The target is a pentapeptide repeat-containing protein from Methylovulum psychrotolerans.

Target sequence: MSGWGDVLIKIAFVDGHQVVEIDAPTLAGVNLDDFSLHRALLENQNLSGASFKGADLRGAFLTSAVMSGCNFEEALLMTAFMDDAIIDNANFYKAKLMSTVFKRAILTNANFLDADVCHADFENADLSNANMECARIGSASFKNAKYSSKTQWPMGFDPREVGAVLVGDGAE

Starting binder: MSSLEDLDDEELQEILDELVDTFDFSEEFKEKARKLSKKEKQRVLNGLQAYAKNVHEEHRQGVAPPPEANDETDAEFFRNVLKQ

Folding the sequences together gives this model.
Amino acid sequence: MSGWGDVLIKIAFVDGHQVVEIDAPTLAGVNLDDFSLHRALLENQNLSGASFKGADLRGAFLTSAVMSGCNFEEALLMTAFMDDAIIDNANFYKAKLMSTVFKRAILTNANFLDADVCHADFENADLSNANMECARIGSASFKNAKYSSKTQWPMGFDPREVGAVLVGDGAE
Amino acid sequence: MSSLEDLDDEELQEILDELVDTFDFSEEFKEKARKLSKKEKQRVLNGLQAYAKNVHEEHRQGVAPPPEANDETDAEFFRNVLKQ
Repeated sequence: MSGWGDVLIKIAFVDGHQVVEIDAPTLAGVNLDDFSLHRALLENQNLSGASFKGADLRGAFLTSAVMSGCNFEEALLMTAFMDDAIIDNANFYKAKLMSTVFKRAILTNANFLDADVCHADFENADLSNANMECARIGSASFKNAKYSSKTQWPMGFDPREVGAVLVGDGAE
Repeated sequence: MSSLEDLDDEELQEILDELVDTFDFSEEFKEKARKLSKKEKQRVLNGLQAYAKNVHEEHRQGVAPPPEANDETDAEFFRNVLKQ
């Protein structure tokens, strides 16, 4: 009884005045679909396998979080900070990623199909094997981003022309 | 860094609006930004991204978050960015 009504995890926000309380022992695997997490403080958290489908994560601080296998389908991630995060195998299908910061993120095998990456920053990110068939890719930064022969790019986009680096995985 | 020169006026305004909302700049800020030339919007956007990085860095270092933006902080920010 007490475990169902007790708050085990608190998500704080930048302004310090509000808290979202999650009745779970960990944020890993938690369902946060459609949650309002605008400017939430989630840095360094283990969020592996959590679902954020349709969640509002605009301006959220996700720096250095572990988000392997997370579902960000249709999430609002405009201006979010996901730098240095581990985001392998995550699903960004149709996510709104305008001005999202992915600097140095591990995005191997991530799915960005139909995501809007206008002005997003993938500098030094690892996009090996990712599906980058996304919208408005021409204004995103790929300086020193890594990709593999399995990384899928929109028709007519050449990652080498924008400073991305092809890395070998031996499987090709 | 992403090339702002590839963005049209509507796209620049869209990003400006999101940053303004994300960091709670005033509605007056939005109204002033809408009247800017494309080149001025690019300058303001660069300034807002630098501001966003500073807020982020202060948080990482455990500095208390800044108070929400107000007309005085917005005006000072605009003056600094647009005086180029």

All structures and outcomes here are computed predictions of the binding interface, not measurements.

The binder's Asp21, in helix 1, only grazes the target's His38. What follows from changing aspartate 21 to methionine?

Prediction: The mutant is predicted to bind worse, so the starting design remains the baseline. It cannot be placed reliably on the target, and the faint original contact does not explain why.

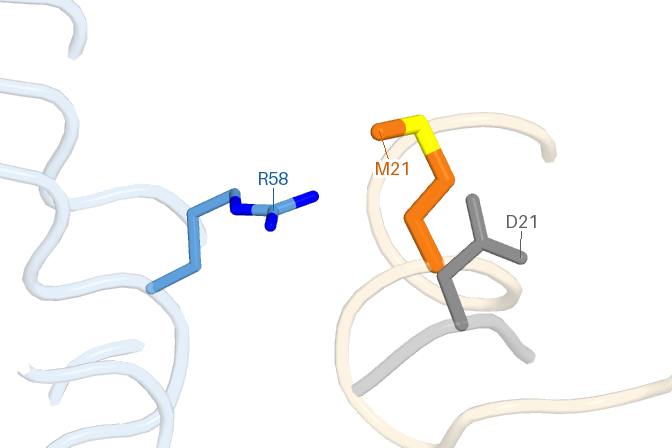
Aspartate 21 to methionine, shown with the target's Arg58; in close-ups the old side chain is gray, the new one orange and target residues blue. In every panel, a dashed line is a polar contact in that particular model; the text follows the consensus of the predictions, so the two can differ.

Ser2, in the binder's opening loop, hydrogen-bonds to the target's His119. How does serine 2 to proline fare?

Prediction: The modelled interface improves, and this mutant becomes the baseline. Pro2 bonds to His119 through its backbone and rests against the target's His119, Asp121, Ala140 and Ser141. The compact ring probably fills this patch while stiffening the loop.

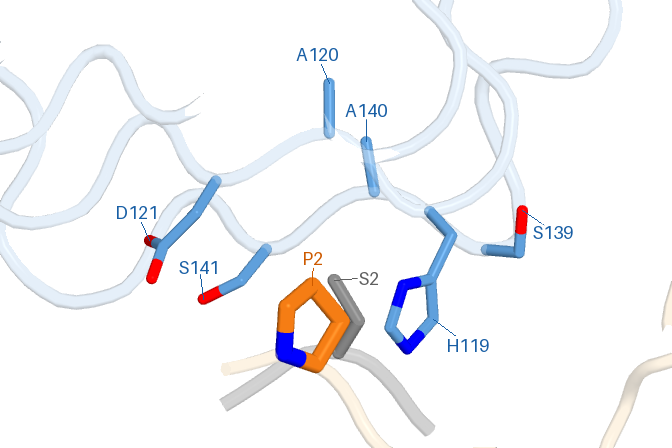
Serine 2 to proline, with the target's His119, Ala120, Asp121 and Ser139 to Ser141.

In the same loop, Asp6 has no lasting contact with the target. What is the effect of aspartate 6 to lysine?

Prediction: The substitution is predicted to be advantageous and is kept. Lys6 brushes the target's Gly138 and Ser139, and the binder's distant His56 gains a hydrogen bond to the target's Glu43. Lysine forms no salt bridge, so any benefit from reversing the charge may be indirect.

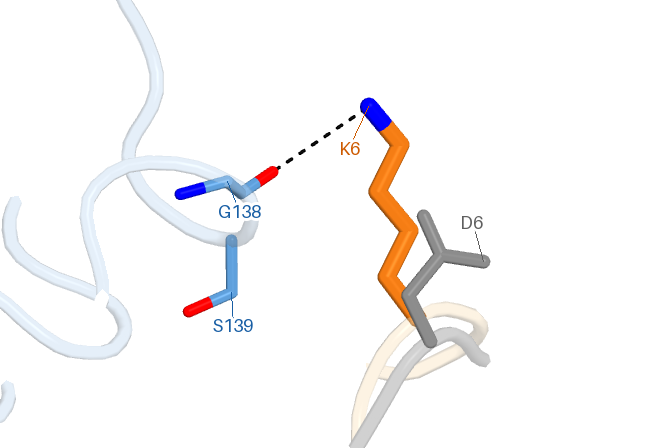
Aspartate 6 to lysine, with the target's Gly138 and Ser139.

His59, in the binder's helix 3, lies against the target's Leu41. What happens with histidine 59 to glutamine?

Prediction: The modelled interface is essentially unchanged, and the baseline stays. Gln59 keeps Leu41 and also reaches the target's Val14, suggesting that the histidine ring is not essential.

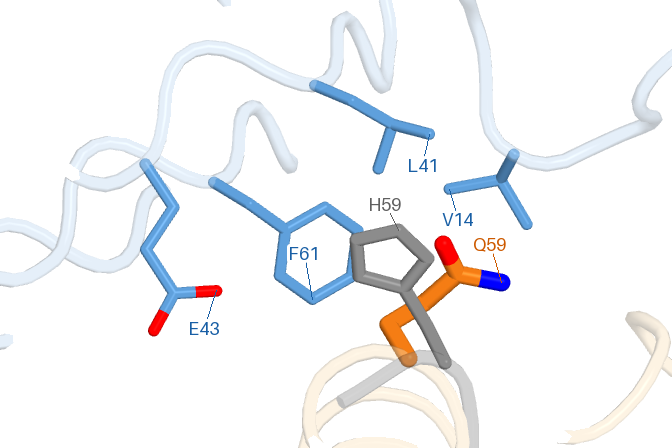
Histidine 59 to glutamine, with the target's Val14, Leu41, Glu43 and Phe61.

The binder's Phe23, in helix 1, leans on the target's Arg39. How does phenylalanine 23 to tyrosine compare?

Prediction: This mutant is predicted to bind better and takes over as the baseline. Tyr23 leans on the same arginine, so the contacts do not explain the gain. A ring with a polar hydroxyl may simply suit a charged neighbor.

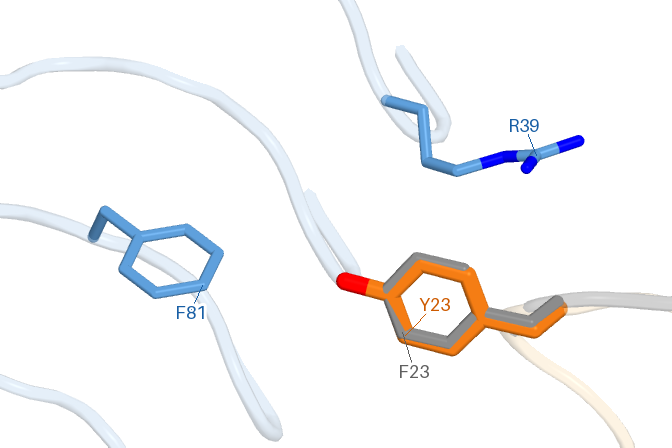
Phenylalanine 23 to tyrosine, with the target's Arg39 and Phe81.

Glu18, in binder helix 1, touches the target's Met78 and Met98, while Val55, in helix 3, skims the target's Val14 and Phe61. What comes of glutamate 18 to glutamine together with valine 55 to leucine?

Prediction: The pair is predicted to be tolerated, with no clear gain, and is not kept. Gln18 touches the same methionines and Leu55 settles against Val14. Elsewhere, the binder's Thr22 gains contact with the target's Arg58, but binder His56 loses its hydrogen bond to target Thr63. These small shifts may cancel.

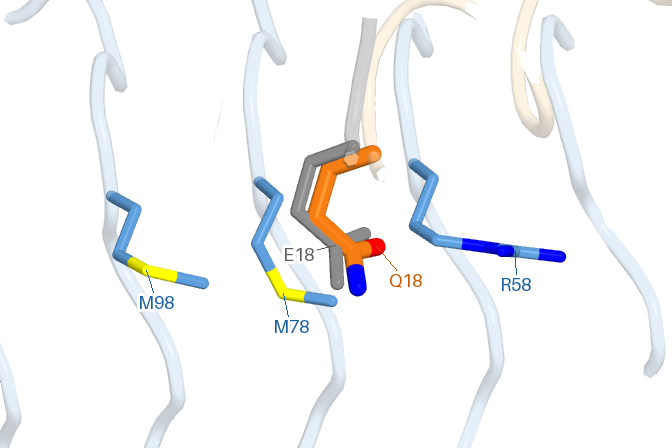
Glutamate 18 to glutamine, with the target's Arg58, Met78 and Met98.

The binder's Pro2 nestles against the target's His119, Ala120, Asp121 and Ser141. Its Glu14, in helix 1, touches the target's Met98, sits near Asp116 and forms a salt bridge with Arg136. What about proline 2 to tryptophan with glutamate 14 to arginine?

Prediction: The modelled interface deteriorates sharply, leaving no dependable bound arrangement, and the baseline stands. Tryptophan may be too bulky for the proline's place, and Arg14 would face another positive charge in Arg136. Either or both could be responsible.

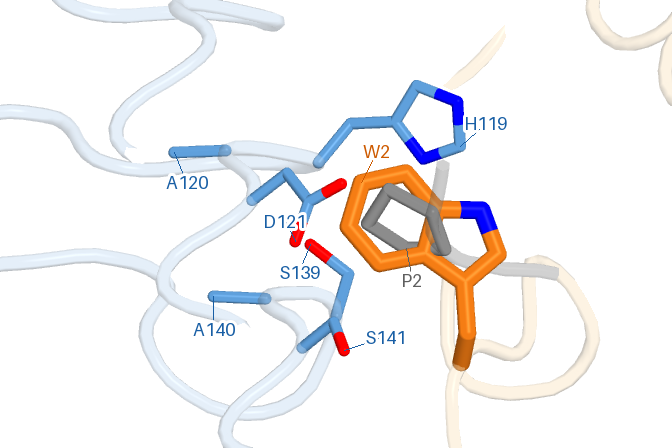
Proline 2 to tryptophan, with the target's His119, Ala120, Asp121 and Ser139 to Ser141.

The binder's Glu18 still lies against the target's Met78 and Met98. What does glutamate 18 to isoleucine do?

Prediction: The mutant is predicted to bind better and is carried forward. Ile18 meets both methionines and the binder's Thr22 reaches the target's Arg58, although binder Glu14 and Ile15 lose touch with Met98. Since the glutamine-bearing mutant made no difference, a nonpolar side chain probably matters more here than merely removing the charge.

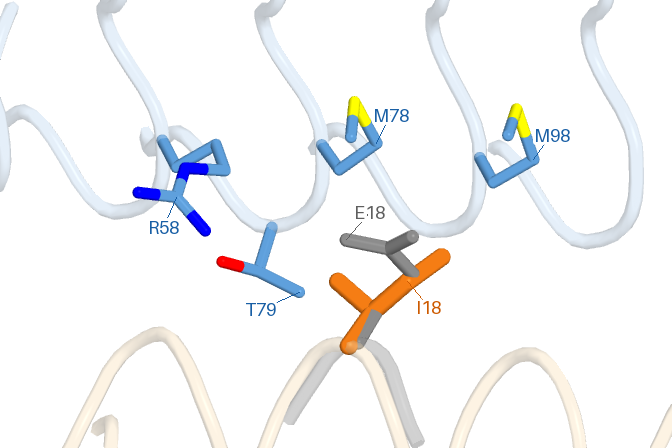
Glutamate 18 to isoleucine, with the target's Arg58, Met78, Thr79 and Met98.

Leu4, in the binder's opening loop, rests on the target's His119. How does leucine 4 to arginine turn out?

Prediction: The substitution is predicted to be damaging and is dropped. Arg4 hydrogen-bonds to the target's backbone at Ala120 and Ser139, and binder Glu5 engages target Gly138. However, binder Pro2 loses its hold on His119, and Met1 its bond to the target's Asp121. The new bonds seem to come at the cost of a better loop position.

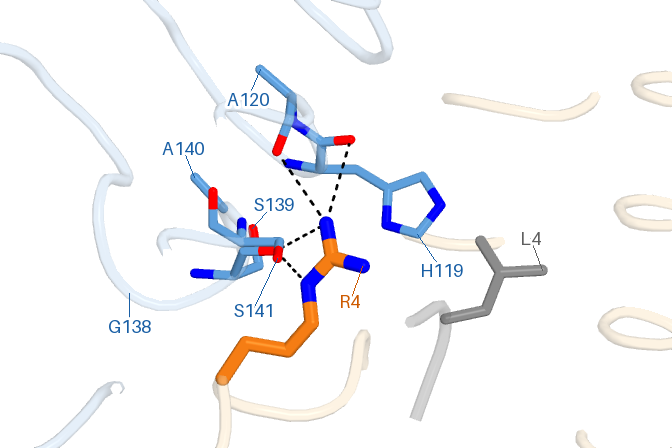
Leucine 4 to arginine, with the old binder overlaid on the new pose and the target's His119, Ala120 and Gly138 to Ser141.

In the current baseline, the binder's His59 contacts the target's Val14 and Leu41. What is expected of histidine 59 to tryptophan?

Prediction: The mutant is predicted to bind about as well, and the baseline is retained. Trp59 contacts only Leu41. Extra bulk apparently fits but finds nothing more to grip.

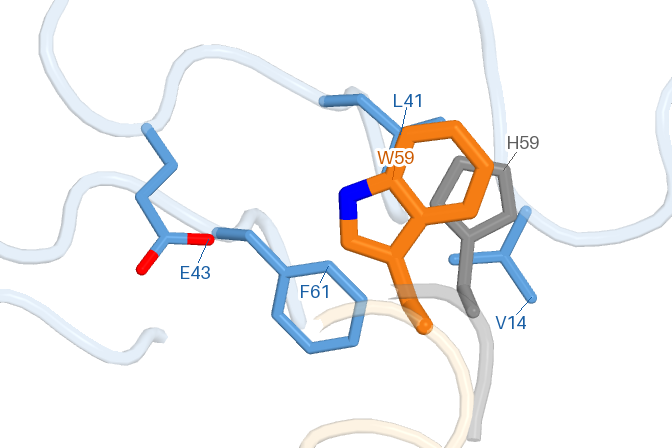
Histidine 59 to tryptophan, with the target's Val14, Leu41, Glu43 and Phe61.

Ile15, in binder helix 1, touches the target's His119. In helix 3, Lys53 grazes the target's Phe81 and Arg60 lies against its Glu43. What results from combining isoleucine 15 to tyrosine, lysine 53 to asparagine and arginine 60 to tryptophan?

Prediction: The modelled interface deteriorates, and none of these is kept. Tyr15 spreads across the target's Met98, Ser99 and His119, Asn53 still grazes Phe81, and Trp60 hydrogen-bonds to Glu43. These added contacts do not account for the decline. Losing two positive charges might matter, but no single substitution can be blamed.

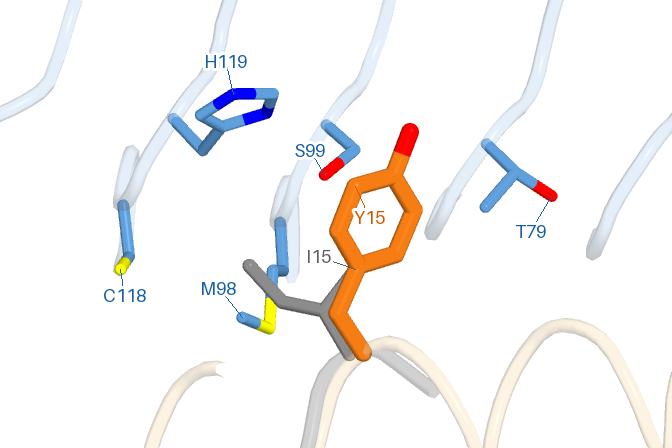
Isoleucine 15 to tyrosine, with the target's Thr79, Met98, Ser99, Cys118 and His119.

The binder's His59 touches the target's Val14 and Leu41, while Val55 and the loop residue Val63 now make no consistent contact. How do valine 55 to leucine, histidine 59 to arginine and valine 63 to glutamine fare together?

Prediction: The combination is predicted to be advantageous and becomes the baseline. Arg59 lies along the target's Leu41 and Phe61 and forms a salt bridge with its Glu43. Leu55 makes only light contact, and Gln63 no lasting one. The binder's His56 also bonds to the target's Asp83, and binder Arg60 pairs with Asp83 and Asp84, though helix 1 loses some contacts. Arginine plausibly offers a charge pairing that glutamine and tryptophan could not, but its share is not isolated.

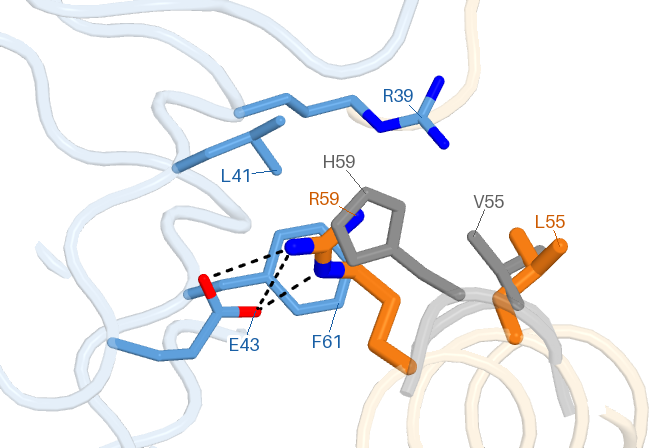
Histidine 59 to arginine and valine 55 to leucine, with the old binder overlaid on the new pose and the target's Arg39, Leu41, Glu43 and Phe61.

Leu19, in binder helix 1, contacts the target's Thr79, and Gln49, in helix 3, just reaches the target's Ser99 and His119. What follows from leucine 19 to tyrosine with glutamine 49 to glutamate?

Prediction: The modelled interface improves, and both substitutions are carried forward. Tyr19 spans Thr79 and Ser99, and Glu49 hydrogen-bonds to His119. The binder's Ile15 regains His119, while Pro2 loses its backbone bond there. The longer aromatic side chain, the charged hydrogen-bond acceptor or both may supply the gain.

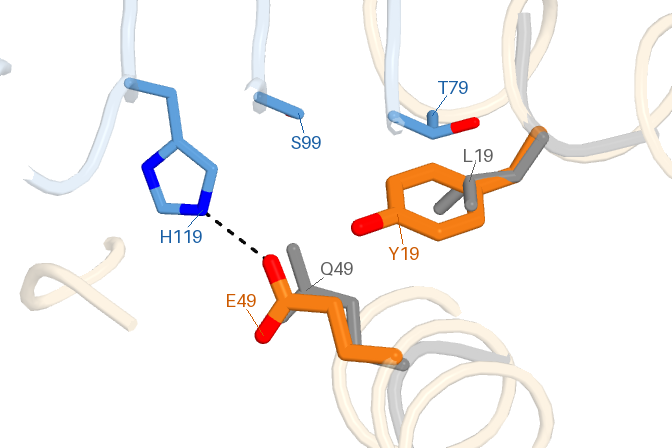
Leucine 19 to tyrosine and glutamine 49 to glutamate, with the target's Thr79, Ser99 and His119.

The binder's Arg60 forms a salt bridge with the target's Asp83 and sits near its Arg104. What does arginine 60 to aspartate change?

Prediction: The reversal is predicted to be tolerated, and the baseline stays as it is. Asp60 makes no persistent contact. Losing the salt bridge may be offset by relieving repulsion from Arg104.

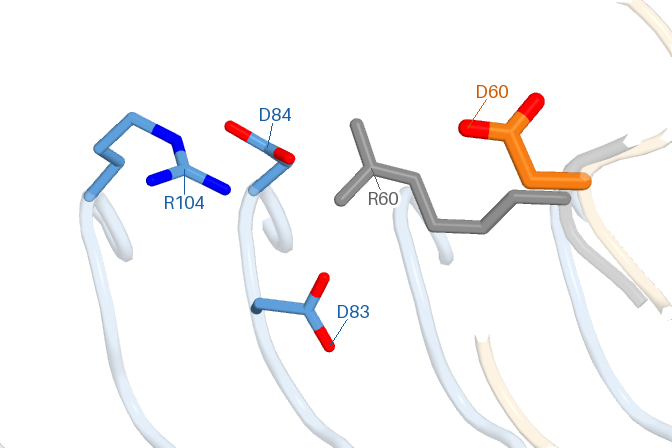
Arginine 60 to aspartate, with the target's Asp83, Asp84 and Arg104.

Leu7, in the binder's opening loop, sits against the target's His119. How does leucine 7 to tyrosine compare?

Prediction: The mutant is predicted to bind worse and is set aside. Tyr7 hydrogen-bonds to His119 and to the backbone of the target's Ser139. Meanwhile, the binder's Pro2, Lys6 and Ile15 lose contact with the target's Asp121, Ser139 and Met98, respectively. The larger ring may push its neighbors out of place.

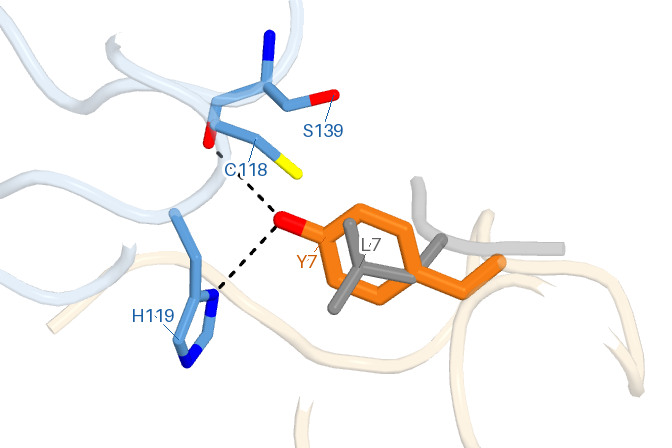
Leucine 7 to tyrosine, with the target's Cys118, His119 and Ser139.

The best design overall is the baseline that acquired Tyr19 and Glu49, and it also carries Pro2, Lys6, Ile18, Tyr23, Leu55, Arg59 and Gln63. It is predicted to bind far better than the starting binder, with a confidently modelled interface.

Final sequence: MPSLEKLDDEELQEILDIYVDTYDFSEEFKEKARKLSKKEKQRVLNGLEAYAKNLHEERRQGQAPPPEANDETDAEFFRNVLKQ

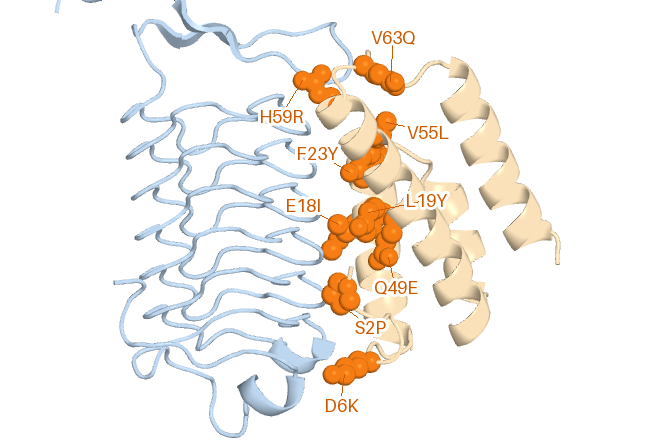
The whole final complex, with the target pale blue, the binder pale orange and side chains that differ from the start as orange spheres.

Against this target, the predictions favor a compact, largely nonpolar cluster around the target's His119, made of the binder's Pro2, Leu4, Leu7 and Ile15, with Glu49 adding a hydrogen bond. They also prefer lysine to aspartate at binder position 6. In helix 1, they favor a nonpolar residue at 18 against the target's Met78 and Met98, and tyrosine at 23 beside its Arg39. The best model also has Tyr19 over the target's Thr79 and Ser99, and retains the salt bridge from Glu14 to the target's Arg136.

In helix 3, that model places His56 against the target's Phe61 and Phe81, with hydrogen bonds to Thr63 and Asp83, and pairs Arg59 with the target's Glu43. Arg59, Tyr19 and Glu49 were favored only within combinations, and position 60 accepts either charge. The predictions argue against methionine at 21, tryptophan at 2 combined with arginine at 14, and larger polar side chains at 4 or 7, whose new hydrogen bonds come with lost contacts nearby.